The target was the Type I restriction enzyme R protein N-terminal domain-containing protein from the FCB group.

Target sequence: MEALNFPAYSFRLQRRGGHVYLLDPLRRRWVRLTPEEWVRQHLAQYLVQALKCPPSLVALEASFTDQGMGRRADLVVYDRAGRPLLLAECKAPTVSITQDVIEQAGRYNRVIGAPYLLVTNGHIHYLWHIDLTHRTMTPLPRWLTYAEMLERRRG

Starting minibinder sequence: MSEEFRKYLERKLSPLLKELHENVIKFLKEGEDKAEIDIELKSEVKGGERYIYVYLSPDSFKHPAIRKVINDFYVKNKGQKPKLFVIVRPSN

This is the structural model for those sequences.
Amino acid sequence: MEALNFPAYSFRLQRRGGHVYLLDPLRRRWVRLTPEEWVRQHLAQYLVQALKCPPSLVALEASFTDQGMGRRADLVVYDRAGRPLLLAECKAPTVSITQDVIEQAGRYNRVIGAPYLLVTNGHIHYLWHIDLTHRTMTPLPRWLTYAEMLERRRG
Amino acid sequence: MSEEFRKYLERKLSPLLKELHENVIKFLKEGEDKAEIDIELKSEVKGGERYIYVYLSPDSFKHPAIRKVINDFYVKNKGQKPKLFVIVRPSN
Repeated sequence: MEALNFPAYSFRLQRRGGHVYLLDPLRRRWVRLTPEEWVRQHLAQYLVQALKCPPSLVALEASFTDQGMGRRADLVVYDRAGRPLLLAECKAPTVSITQDVIEQAGRYNRVIGAPYLLVTNGHIHYLWHIDLTHRTMTPLPRWLTYAEMLERRRG
Repeated sequence: MSEEFRKYLERKLSPLLKELHENVIKFLKEGEDKAEIDIELKSEVKGGERYIYVYLSPDSFKHPAIRKVINDFYVKNKGQKPKLFVIVRPSN
């Protein structure tokens, strides 16, 4: 499993029955270690530790309803009022982030309504501010902390 | 210890933890034996020193191959003088 463009974090690993598992501290369960899960777990730790997102407001595989259909987002960060703040989509490190991938994430976000969108493969991170009214995406030049995302939402 | 020096030490520690994770995960995926392994890798900067902690279950510690992965990592990086501890810990 390759090194990613994220800080190093502590992880607990098990090999069981010929498969490798990682302890997910946010979901409090063992998850199968895949290249995409490696990216998702690093992103989750980065959001909590570097960007200061409250752990209880970072949800992996978040469930939501889209016009009566059940859907699942890779990762959602919520504001203190329980509204979606950031939608993140994770890909394996070997997957290129194409325009189709970005457009699909944008379509999911029309339902979720987060003002920030992230798509990452663990090496390259694309971040946008989303204007849902005008359906426009503005690239962000840097990561924003939780507090910065909240402040820009209000103002 | 100044905040700037702490950040410097953290930057020097991060590649070591990354390398150890890569070596361990490669061993877990590619190892020819199918022994069950439970291992946790942690690091911290404390008191001007860089610490790496390797937690192994008792059953994992008995396996020479995982101990060799850890030892080879330490020997390779001994010139950087990290403080490495192997701690035997029950899985639950």

All structures and binding outcomes were predicted by computation, and none was measured.

## Round 1

Together, S14P, F27D and I37Y greatly impaired predicted binding relative to the starting design, which remained the current lead. No reliable complex emerged. Binder I37 had paired its strand backbone with target R15, while S14 and F27 had only grazed the target. Proline may have disrupted the first helix, although its effect was not isolated.

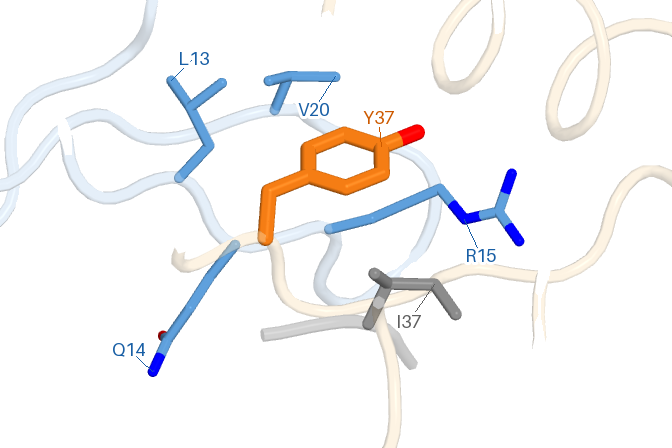
I37Y on the earlier pose near target L13, Q14, R15 and V20, with the old side chain gray, the new orange and target residues blue. In every panel, a dashed line is a polar contact in that particular model; the description keeps to bonds found in a majority of the models.

## Round 2

With H21Q, K29F and S43F, predicted binding came out stronger, and this variant became the current lead. On the binder's helix, Q21 exchanged histidine's packing against target F11 and W38 for a hydrogen bond to the Y9 backbone. Binder F29 settled against target M1, V20 and L33, and strand residue F43 against target A8 and Y9. Both rings replaced polar side chains that had made little contact, so added nonpolar burial probably contributed.

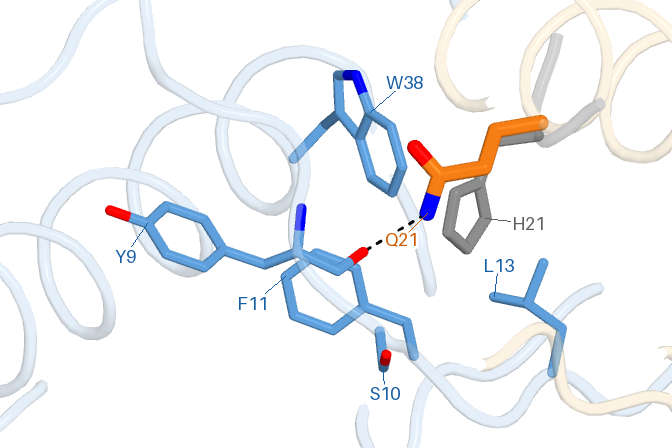
H21Q beside target Y9, S10, F11, L13 and W38.

## Round 3

The F29H, A35D, E40L and K42I form was predicted to grip far less tightly than the current lead and could not be placed with confidence. Histidine may have suited the nonpolar patch around binder F29 poorly, while E40L removed an acid that had rested against target R12.

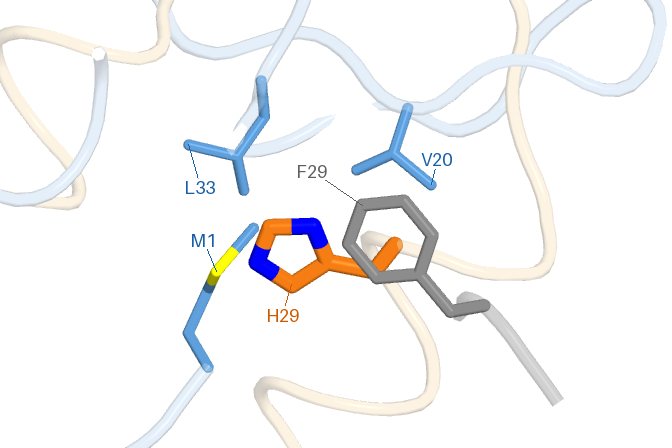
F29H on the earlier pose near target M1, V20 and L33.

## Round 4

E22L, D33L and I37Q sharply impaired modelled binding, leaving no dependable pose. Binder E22 had touched target E2, while binder D33 and I37 had held target R15 through a salt bridge and strand contacts, respectively. Leucine cannot form that salt bridge, which offered one possible explanation.

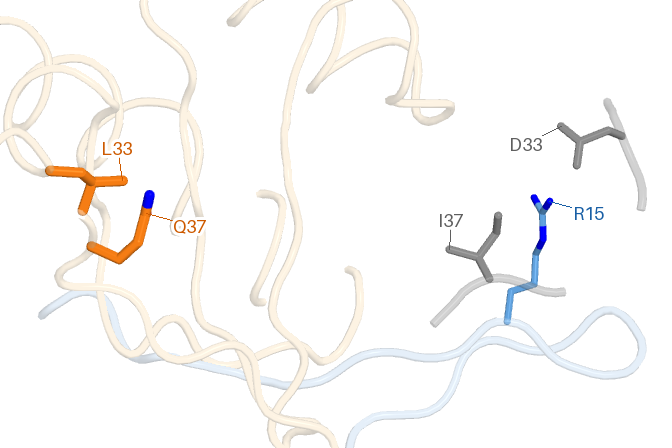
I37Q and D33L on the earlier pose beside target R15.

## Round 5

With F27Y, A35D, I39V and E40D, predicted binding about equalled that of the current lead, which was retained. Each position kept its contacts: binder Y27 brushed target R15, binder D35 and V39 made backbone hydrogen bonds to target R15 and L13, and binder D40 lay against target R12. The tolerance plausibly reflected three conservative substitutions and, at position 35, a bond needing no particular side chain.

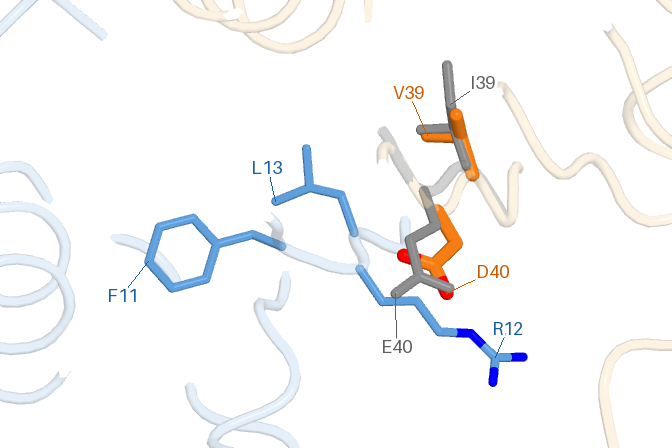
I39V and E40D beside target F11, R12 and L13.

## Round 6

The I25V, D38H, K42Y and S91E form was expected to hold far less tightly and yielded no credible complex. Binder I25 had nestled among target M1, L13, L33 and W38, and binder D38 had formed a salt bridge with target R12 and a hydrogen bond with Q14. Shortening one and removing the other's negative charge probably mattered more than changing the peripheral K42 and S91.

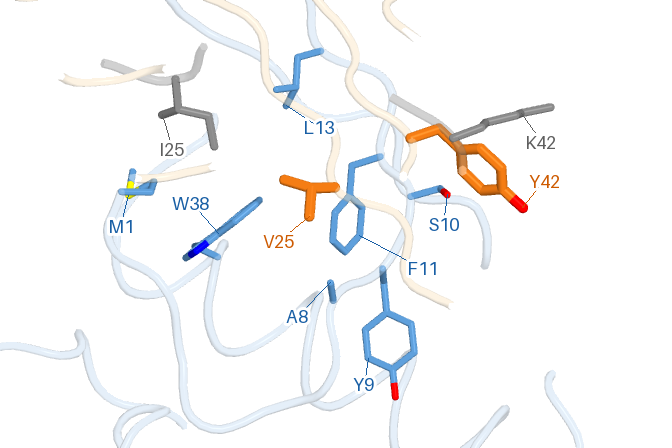
I25V and K42Y on the earlier pose near target M1, A8, Y9, S10, F11, L13 and W38.

## Round 7

L17F, A35G, E49Q and V86I improved predicted binding and were carried forward into the current lead. Binder F17 still rested on target A8, binder G35 kept the backbone bond to target R15, and the other two made no persistent contact. Elsewhere, binder Q21 gained packing against target W38 and binder D33 a backbone bond to target R15, while binder I25 and L41 each lost a contact. These mixed changes did not clearly explain the gain.

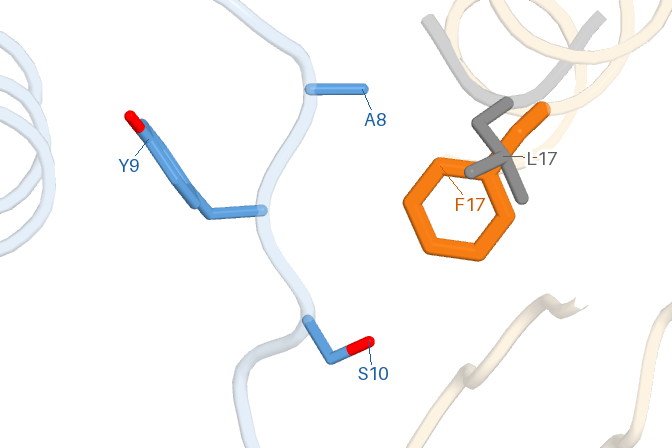
L17F beside target A8, Y9 and S10.

## Round 8

With L28I, I39E, F43D and R89M, computed binding came out far weaker, without a trustworthy pose. Binder L28 and I39 had both leaned on target L13, and binder F43 on target A8. Placing acids against these nonpolar residues was probably costly, outweighing any relief from removing the positive charge of binder R89 near target R12.

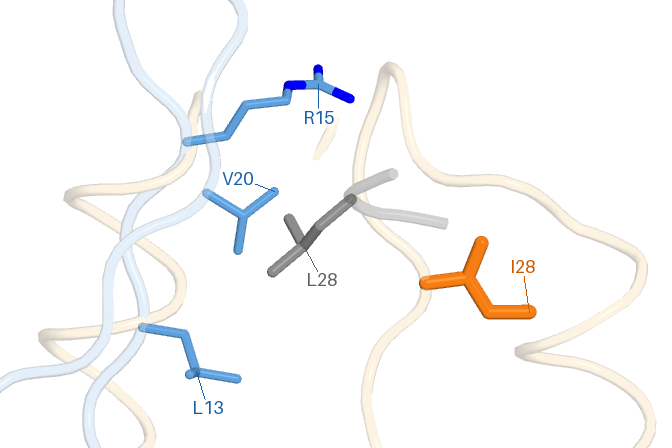
L28I on the earlier pose near target L13, R15 and V20.

## Round 9

The G31E, D33W, D38E and S91E form was predicted to grip less tightly. Binder E38 preserved the bonds to target R12 and Q14, and binder E31 added a backbone bond to target R15. However, binder W33 could not maintain the salt bridge to that arginine, and G35 lost its backbone bond, suggesting a poorer fit of this loop.

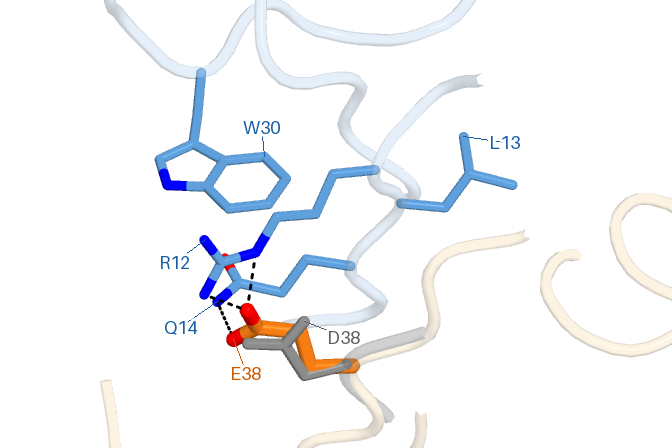
D38E beside target R12, L13, Q14 and W30.

## Round 10

E22I, D38Q and I39F severely impaired predicted binding, and no convincing arrangement was found. The substitutions removed the binder carboxylates that had bonded to the target's A3 backbone and R12 side chain. Phenylalanine may also have crowded target L13, where the smaller valine had been tolerated.

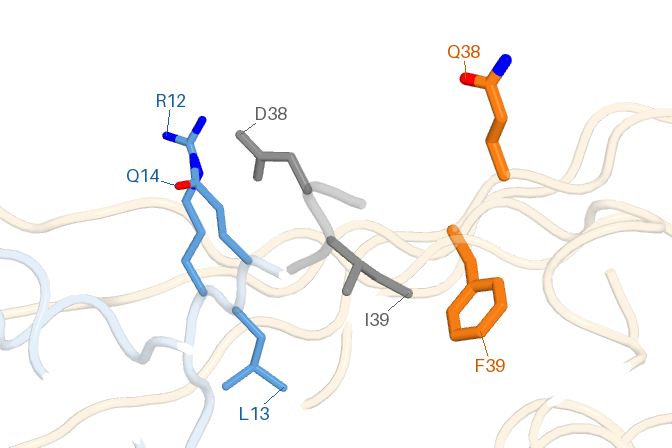
D38Q and I39F on the earlier pose near target R12, L13 and Q14.

## Round 11

With K18W, E22I, K34E and F43H, modelled binding came out weaker than for the current lead. Binder W18 spread across target A3, L4, A8, W38 and H42, and binder H43 bonded to the target's A8 backbone. Yet hydrogen bonds from binder positions 18, 21 and 22 to the target backbone disappeared. The broader packing apparently failed to compensate for these polar anchors.

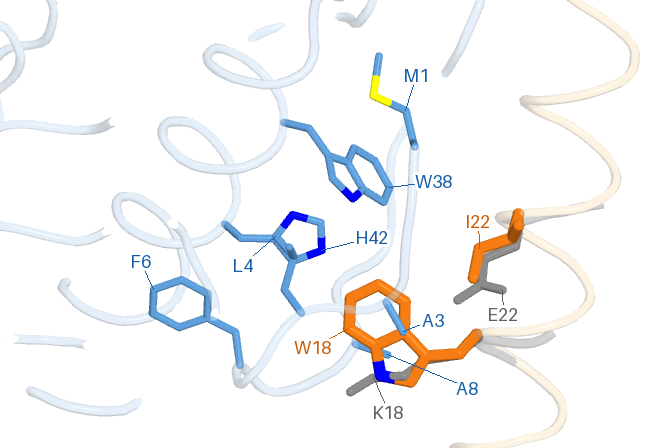
K18W and E22I beside target M1, A3, L4, F6, A8, W38 and H42.

## Round 12

The F17W, E36K, E40D and R89G form was predicted to hold far less tightly, in a shifted pose. Binder W17 stayed on target A8, but binder K36 lost contact with target R16, and binder D40 moved from target R12 to Q14 and R16. Since E40D had been tolerated earlier, the charge reversal at position 36 was a likelier contributor.

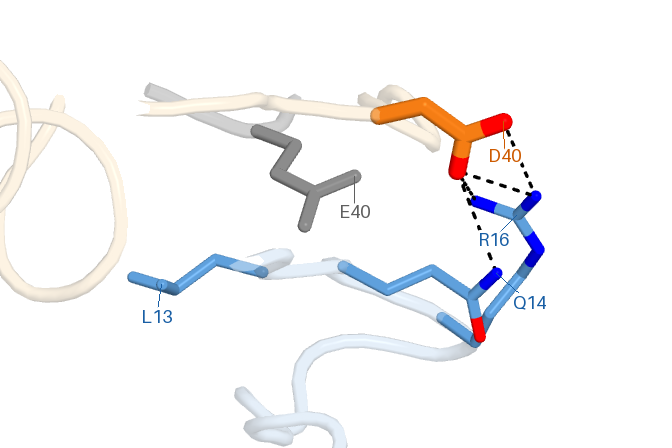
E40D near target L13, Q14 and R16, with the old binder laid onto the new pose.

## Round 13

I25L, F27D, G31W and L41S greatly reduced computed binding and left the pose uncertain. Binder I25 had fitted against target M1, L13 and W38, and binder L41 had made a backbone bond to target S10. Altered branching in the helix or a less stable strand might have been responsible.

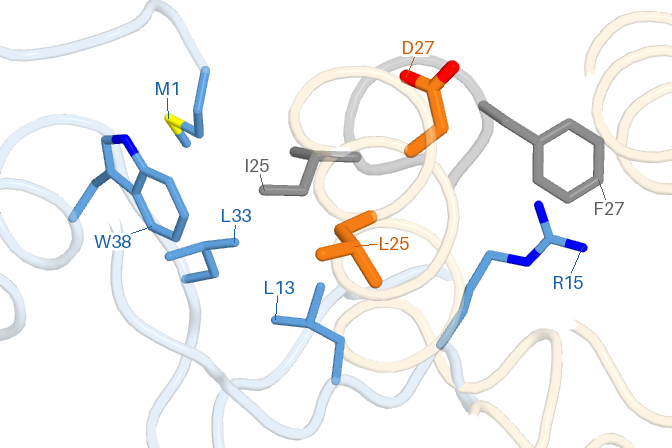
I25L and F27D on the earlier pose near target M1, L13, R15, L33 and W38.

## Round 14

With L28D, D38L and N92D, predicted binding was far weaker, and no reliable complex formed. Binder L28 had covered nonpolar target L13 and V20, whereas binder D38 had engaged polar target R12 and Q14. Exchanging leucine and aspartate probably mismatched both sites; binder N92 had been marginal.

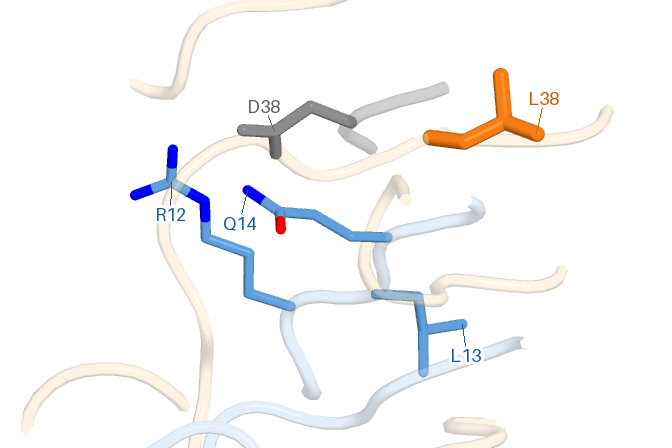
D38L on the earlier pose near target R12, L13 and Q14.

## Round 15

The Q21L, E36I and E40L form was expected to grip far less tightly and lacked a well-defined pose. Leucine could not reproduce the side-chain bond from binder Q21 to target Y9, and the acids beside target R16 and R12 were gone. Lost polar complementarity was a plausible cause.

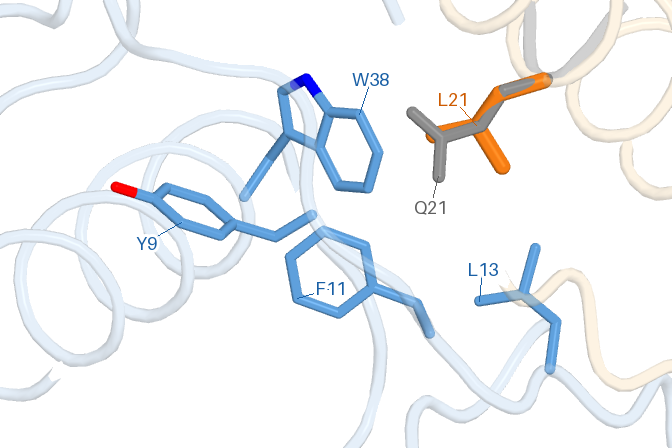
Q21L beside target Y9, F11, L13 and W38.

## Round 16

F29L, I37H and N92Y strongly impaired modelled binding. The binder shifted, with positions 29 and 37 losing their steady contacts, D33 and G35 releasing target R15, and terminal Y92 meeting target F6 and P7. This new packing seemed a poor replacement for the original helix contacts and strand pairing.

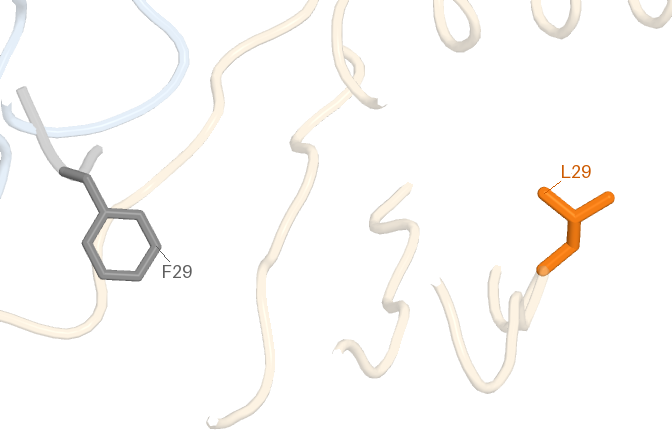
F29L with the old binder laid onto the new pose and no target residue near enough to draw.

## Round 17

With I25L, F29P and D33A, predicted binding came out far weaker, and the binder could not be confidently positioned. Proline removed the ring covering target M1, V20 and L33 and may have distorted the helix, while alanine eliminated the salt bridge to target R15. I25L again appeared only alongside other substitutions, so its own effect remained unknown.

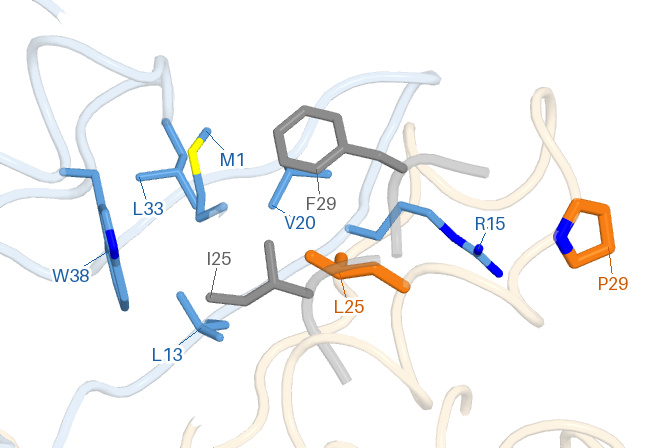
I25L and F29P on the earlier pose near target M1, L13, R15, V20, L33 and W38.

## The resulting design

The best design came from round 7 and was predicted to bind far better than the start, with a confidently modelled interface. It carried L17F, H21Q, K29F, A35G, S43F, E49Q and V86I.

Final sequence: MSEEFRKYLERKLSPLFKELQENVIKFLFEGEDKGEIDIELKFEVKGGQRYIYVYLSPDSFKHPAIRKVINDFYVKNKGQKPKLFIIVRPSN

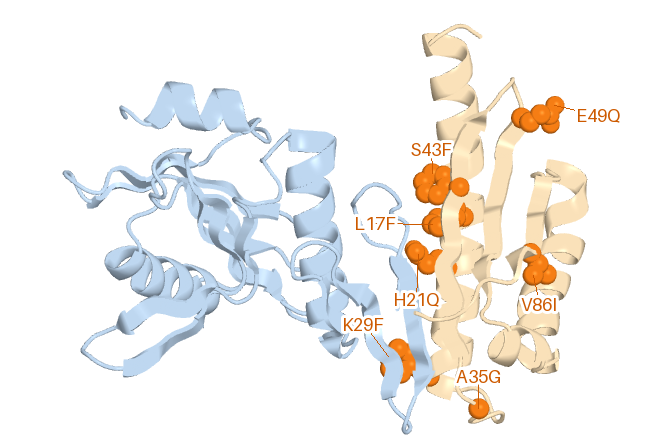
The final complex, with the target pale blue, the binder pale orange and side chains differing from the start as orange spheres.

Because substitutions were always combined, preferences at single positions remained inferences. The predictions favored a binder helix with hydrophobic I25, L28 and F29 against the patch formed by target M1, L13, V20, L33 and W38, and with polar K18, Q21 and E22 bonding to the target backbone. Phenylalanines at binder positions 17 and 43 suited the surface around target A8.

Along the binder's loop and strand, the predictions favored I37 and either isoleucine or valine at 39, paired with the target's strand, together with acids at 33, 36, 38 and 40 facing target R12, R15 and R16. They disfavored combinations that put charge on the nonpolar patch, removed those acids, traded hydrogen bonds to the target backbone for bulk, or introduced proline into the helix.